# Mutating a nanobody against an Rha family transcriptional regulator

The target is an Rha family transcriptional regulator from Enterobacterales.

Target sequence: MNRAKTIQLIHIARNKLDVSDDAYRVMLQNLTGKDSCSKMDDRQLANVLAHLRGRGFKISGKPREMPMADFPMGRKIWVLWQDLAKAGLVRDKSQKALDAWLLRETGVAQLVWLQQEPEQAHQAIEKLKQWLGRK

Starting nanobody, numbered sequentially along the chain: QVQLQESGGGLVQSGGSLRLSCAASRNIDDFASMGWYRQAPGNQRELVASITSAGNTYYVDSVKGRFTISRDIAENTVYLQMNSLNPEDTAVYYCKGRLNEGSSATNYWGKGTQVTVSS

All structures and outcomes here are computed predictions, untested by experiment.

## A32G/Y58N

Is predicted binding tighter, looser or the same with A32G/Y58N?

Much looser. In the starting design, binder A32 in CDR1 rests against target G107, and Y58 in CDR2 lies against target Q123 and K127. Both side chains shrink, and the mutant has no reliable pose. Lost packing may matter in this setting, but neither mutation can be singled out.

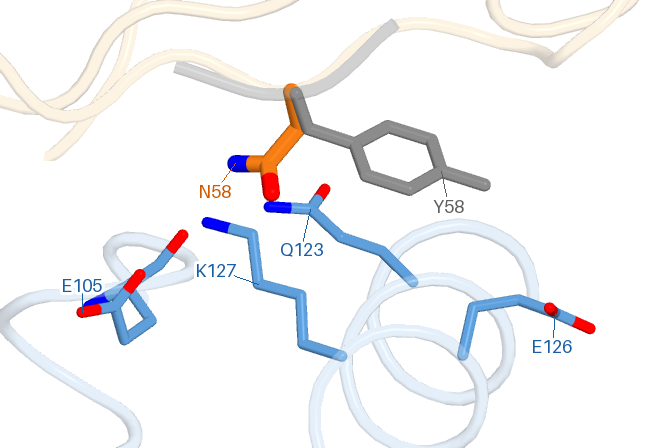
Y58N on the earlier pose, with the old side chain gray, the new one orange and target E105, Q123, E126 and K127 blue. The close-ups each come from a single predicted structure, whose polar contacts are dashed; some don't hold up in repeat predictions, and the text doesn't count them.

## Y58N/R98L/N107R

Does Y58N/R98L/N107R undermine the predicted binding of the incumbent, the best design so far?

Yes, it does. The starting design's CDR3 holds target E117 through a salt bridge from R98 and a hydrogen bond from N107, and R98 also bonds to the target's G107 backbone. The mutant cannot be placed confidently, so whether its new arginine reaches E117 is unknown.

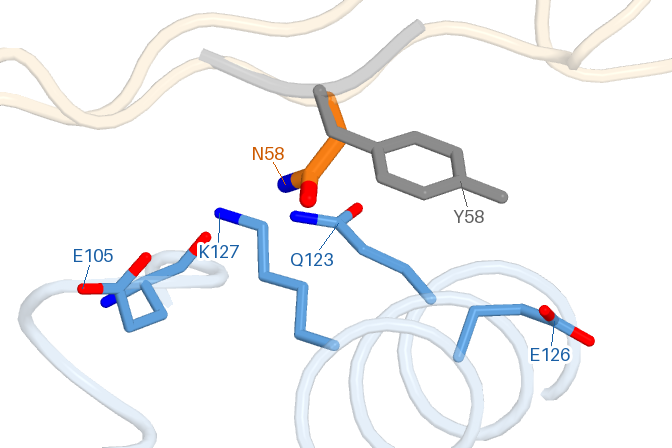
Y58N on the earlier pose, beside target E105, Q123 and K127.

## N56S/S104G

Is N56S/S104G predicted to bind less well than the incumbent?

No, better, and it becomes the incumbent. Binder S56 keeps asparagine's hydrogen bond to the target's R104 backbone and adds one to E105, which may suit the shorter hydroxyl side chain. Binder G104 gives up a faint touch on target W113. Elsewhere, binder Y37 switches its hydrogen bond from target Q120 to E119, and binder K96 loses its salt bridge to target E117. Either mutation could account for the gain.

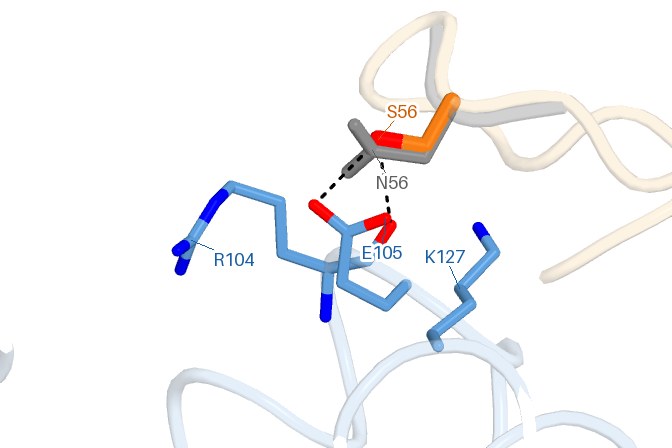
N56S on the new pose, with target R104, E105 and K127.

## T52I/S103F/A105I

What is the predicted verdict on T52I/S103F/A105I: tighter, looser or unchanged?

Far looser, with no dependable pose. Binder T52 hydrogen-bonds to the target's R104 backbone while nestling against R104, E105 and T106, and isoleucine lacks the hydroxyl for that bond. Added bulk at binder 103 and 105, beside target W113 and E117, could also contribute.

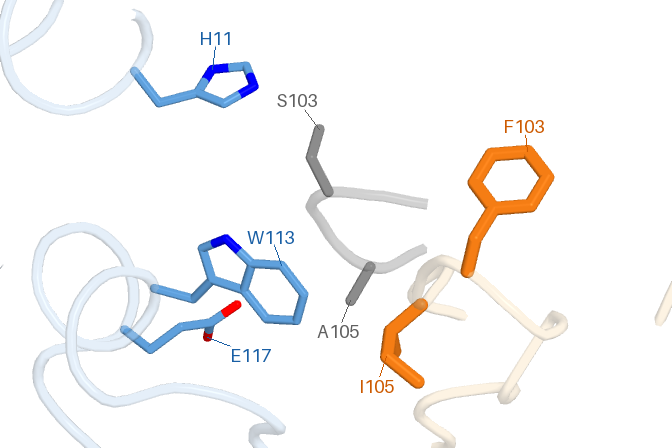
S103F/A105I on the earlier pose, near target H11, W113 and E117.

## S56N/R98F

Does S56N/R98F undercut what the incumbent is modelled to do well?

Yes, severely. Reverting binder S56 removes the hydroxyl that bonds to target E105. Phenylalanine at binder 98 can reproduce neither arginine's salt bridge to target E117 nor its bond to the G107 backbone. No convincing pose emerges to show which change matters.

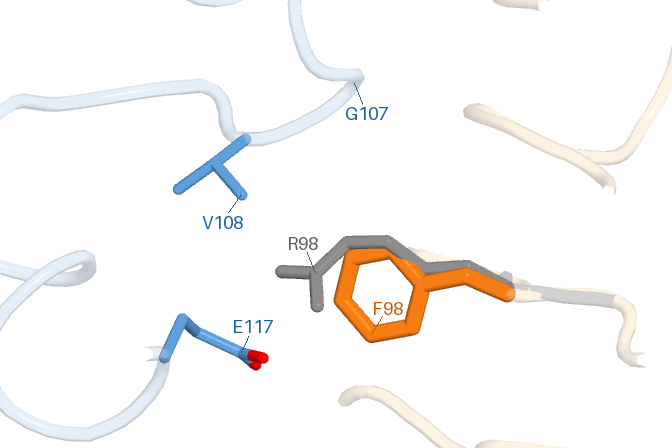
R98F on the earlier pose, among target G107, V108 and E117.

## S33R/S56D/Y58F/N100Q

Is S33R/S56D/Y58F/N100Q expected to bind less well than the incumbent?

Yes, far less well, and its placement is uncertain. Binder D56 brings a negative charge where serine bonded to target E105, so repulsion is plausible. The binder also gains a long arginine where S33 grazed target T106 and G107, loses the Y58 hydroxyl near target K127, and lengthens the amide that bonded to the target's G107 backbone.

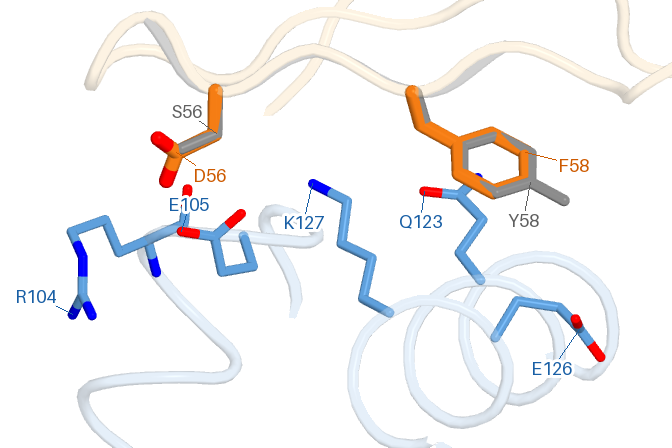
Y58F/S56D on the earlier pose, with target R104, E105, Q123 and K127.

## T52V/Y58D/R98A

Does T52V/Y58D/R98A make computed binding tighter, looser or no different?

Much looser. The binder loses the T52 hydroxyl that bonds to target R104, the Y58 ring against target Q123 and K127, and the R98 charge paired with target E117. Stripping both CDR2 and CDR3 may explain why no clear pose remains.

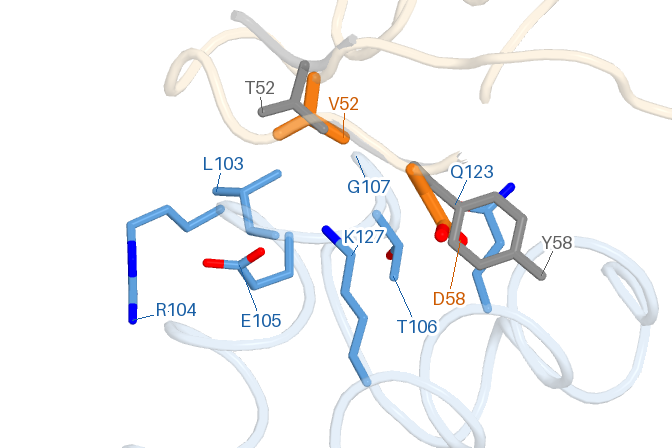
T52V/Y58D on the earlier pose, beside target R104, E105, T106, Q123 and K127.

## T52V/R98S/N100S

Does T52V/R98S/N100S undermine the incumbent's predicted hold?

Yes, badly, leaving no trustworthy pose. Valine matches binder T52 in shape but cannot make its bond to the target's R104 backbone. Serines at binder 98 and 100 may be too short to reach the target's G107 backbone as their predecessors did. These effects cannot be separated.

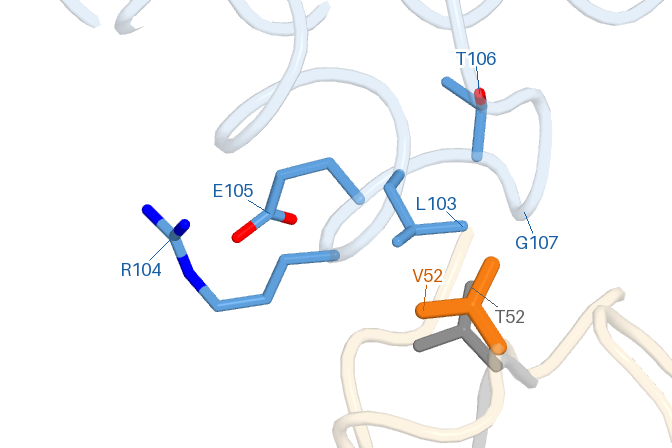
T52V on the earlier pose, along target L103 to G107.

## A32G/R98L/E101R/A105P

Is A32G/R98L/E101R/A105P modelled to bind less well than the incumbent?

No, better, and all these mutations carry forward. Binder L98 trades arginine's polar bonds for packing against target V108 and E117. Binder P105 sits against target W113, Q116 and E117, where alanine only skimmed E117. Binder G32 and R101 just brush target G107 and W113, respectively, while binder N100 gains a bond to the target's A109 backbone. A closer CDR3 fit seems to outweigh the lost salt bridge. A32G and R98L both appeared in losing mutants, so a failed combination need not condemn its members.

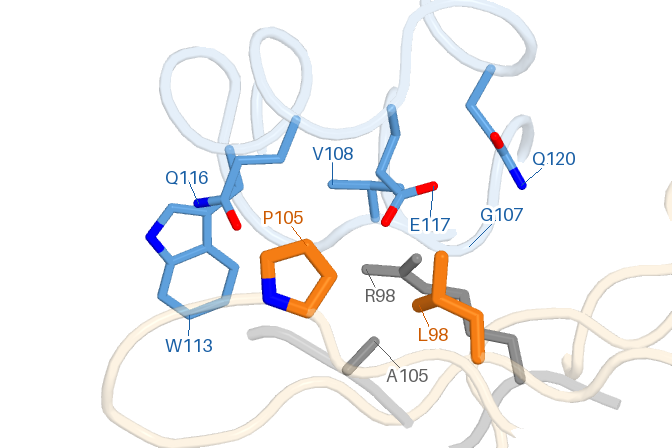
R98L/A105P with target V108, W113, Q116 and E117.

## Y58N/N107R

Tighter, looser or the same: what is predicted for Y58N/N107R?

About the same, so the incumbent stays. Binder N58 still meets target Q123 and adds hydrogen bonds to K127 and the E105 backbone. Binder R107 replaces a hydrogen bond to target E117 with a salt bridge and also bonds to Q116. But the pose shifts, breaking binder Y37's bond to target E119 and drawing binder P105 off target E117, which may cancel the gains.

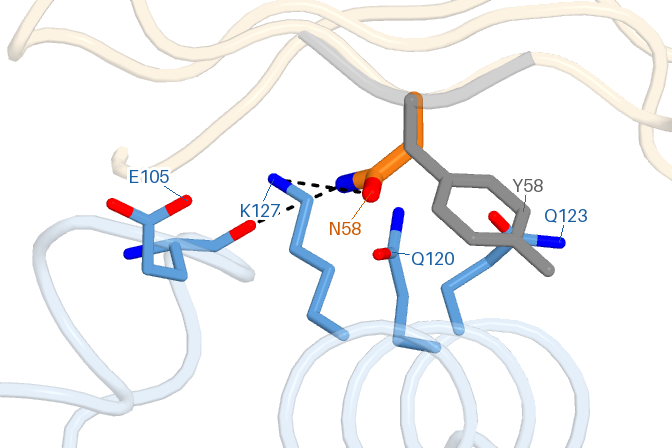
Y58N on the new pose, with target E105, Q120, Q123 and K127.

## G32H/S56W/G104L/P105I

Does G32H/S56W/G104L/P105I erode the incumbent's computed binding?

Yes, greatly. Small binder residues turn bulky at 32, beside target G107, at 56, bonded to target E105, and at 104, near target W113 and Q116. The snug binder P105 also goes. Crowding is a reasonable guess, though there is no reliable pose to confirm it.

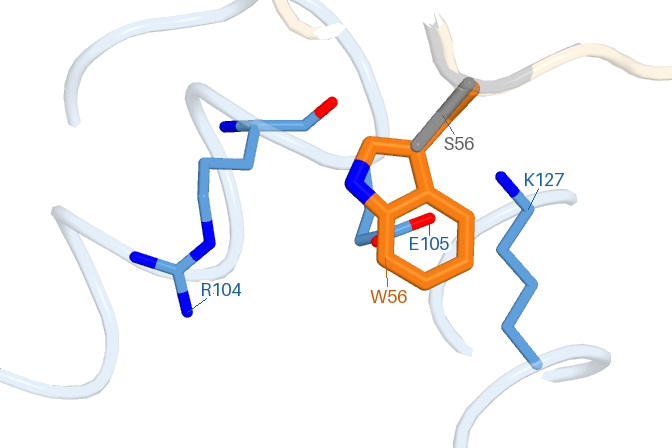
S56W on the earlier pose, near target R104, E105 and K127.

## G32Q/T57Y/G102Y/P105V

Is G32Q/T57Y/G102Y/P105V predicted to bind less well than the incumbent?

Yes, much less well, and it finds no settled pose. Binder G32, T57 and G102 only graze target G107, K127 and W113, respectively, but light contact need not mean spare room. Valine also lacks the rigid ring of binder P105, which may shape CDR3 against target W113, Q116 and E117.

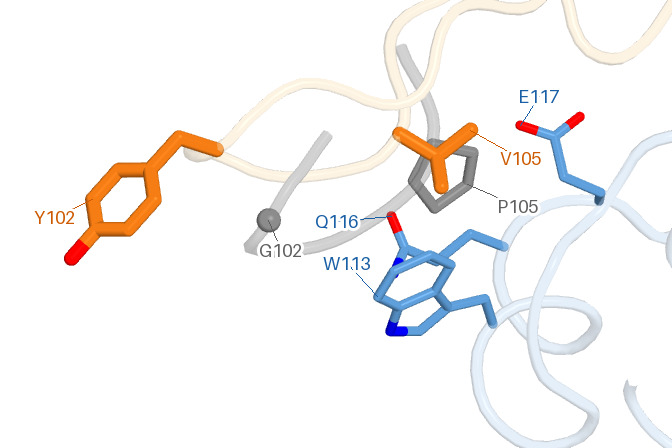
G102Y/P105V on the earlier pose, beside target W113, Q116 and E117.

## S33N/Y58N/N107R

Is modelled binding tighter, looser or the same with S33N/Y58N/N107R?

Tighter, making this the incumbent. Binder N58 and R107 repeat the contacts seen in Y58N/N107R, which only kept pace, so S33N makes the difference in this combination. Serine merely brushed the target, whereas the longer asparagine hydrogen-bonds to the target's T106 backbone. In the shifted pose, binder S50 also bonds to target Q120.

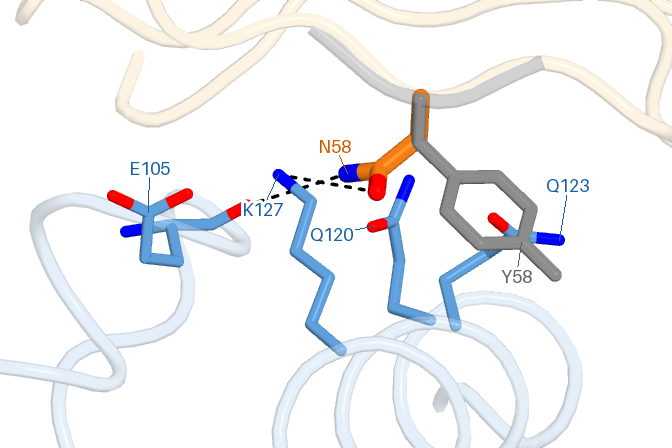
Y58N on the new pose, among target E105, Q120, Q123 and K127.

## S50D/S56A/R101L/G104S

Does S50D/S56A/R101L/G104S undermine what the incumbent is predicted to do well?

Yes, by a wide margin. Binder A56 still touches target E105 but loses serine's bonds to it and to the R104 backbone. The pose shifts, and binder T57 and N58 lose bonds to target K127 and E105, respectively. Binder D50 keeps the bond to target Q120, while binder S104 meets target W113 as L101 leaves it. A frayed CDR2 network is a likely cause, though no mutation is isolated.

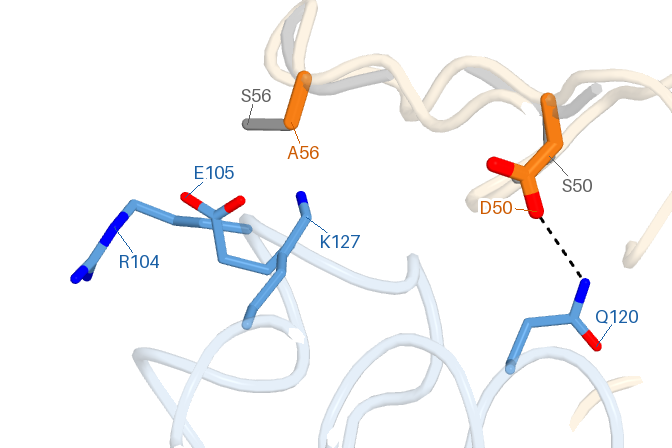
S56A/S50D with target R104, E105, Q120 and K127.

## S53R/L99I/G102A/S103Y

Is S53R/L99I/G102A/S103Y expected to bind less well than the incumbent?

No, better, and it takes over as incumbent. Binder 53 and 99 make no lasting target contact before or after, and binder 102 and 103 still only skim target W113. The contacts do not explain the gain.

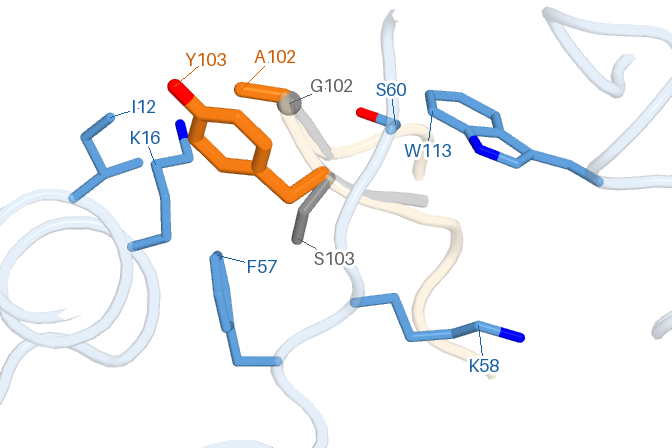
S103Y/G102A on the new pose, near target I12, K16, F57 and W113.

## N33I/N58H/Y103F/R107K

What is the computed verdict on N33I/N58H/Y103F/R107K: tighter, looser or unchanged?

Looser. Binder I33 and H58 lie against the target but lose the asparagines' hydrogen bonds to target T106, E105 and K127. Binder K107 preserves the salt bridge to target E117, and binder F103 finds new packing against target L17, V19, M27 and R55. That largely hydrophobic contact apparently fails to repay the lost bonds.

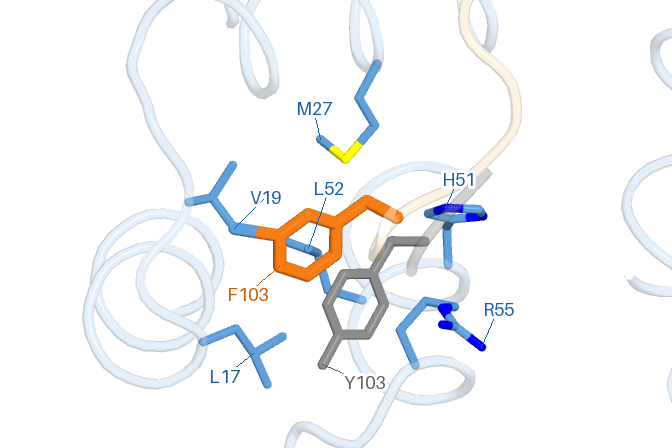
Y103F on the new pose, with target L17, V19, M27 and R55.

## R53N/T57I/R101Y/A102S

Does R53N/T57I/R101Y/A102S weaken the incumbent's predicted binding?

Yes, it does. Binder 57 loses its backbone hydrogen bond to target K127, presumably through a local shift, since isoleucine has the same backbone atoms. Binder 53 stays out of steady contact, and binder 101 and 102 still only brush target W113. Removing the arginines' charge might also matter.

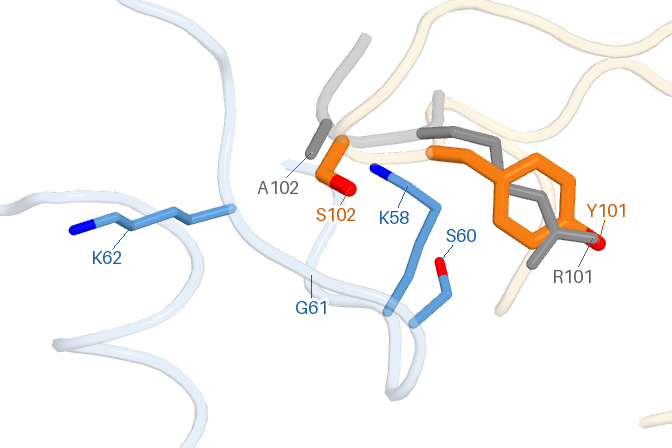
A102S/R101Y on the new pose, beside target K58, S60, G61 and K62.

## What the target wants from a binder

The best design is the S53R/L99I/G102A/S103Y mutant, which also carries A32G/S33N/N56S/Y58N/R98L/E101R/S104G/A105P/N107R. It is predicted to bind far better than the start, with a confidently modelled interface.

Final sequence: QVQLQESGGGLVQSGGSLRLSCAASRNIDDFGNMGWYRQAPGNQRELVASITRAGSTNYVDSVKGRFTISRDIAENTVYLQMNSLNPEDTAVYYCKGLINRAYGPTRYWGKGTQVTVSS

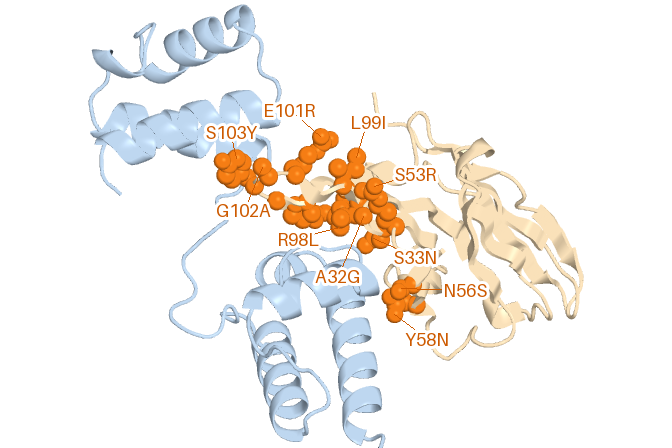
The final complex, with the target pale blue, the binder pale orange and side chains that differ from the start as orange spheres.

The predictions favor short polar side chains along the target's backbone from R104 to A109, which binder N33, T52, S56, N58 and N100 all engage with hydrogen bonds. Binder S50, N58 and the T57 backbone extend this network to target Q120 and K127, while framework L47 of the binder rests against target E119 and Q123.

Around target V108, W113, Q116 and E117, they favor compact nonpolar packing from binder L98 and P105, with positive charges at binder K96 and R107 paired to target E117.

They disfavor combinations that remove the hydroxyls at binder 52 or 56, replace the asparagines at 33 and 58, or add bulk at 32 and 56 while discarding P105. Because the mutations came in groups, these preferences are firmer for each patch than for any single position.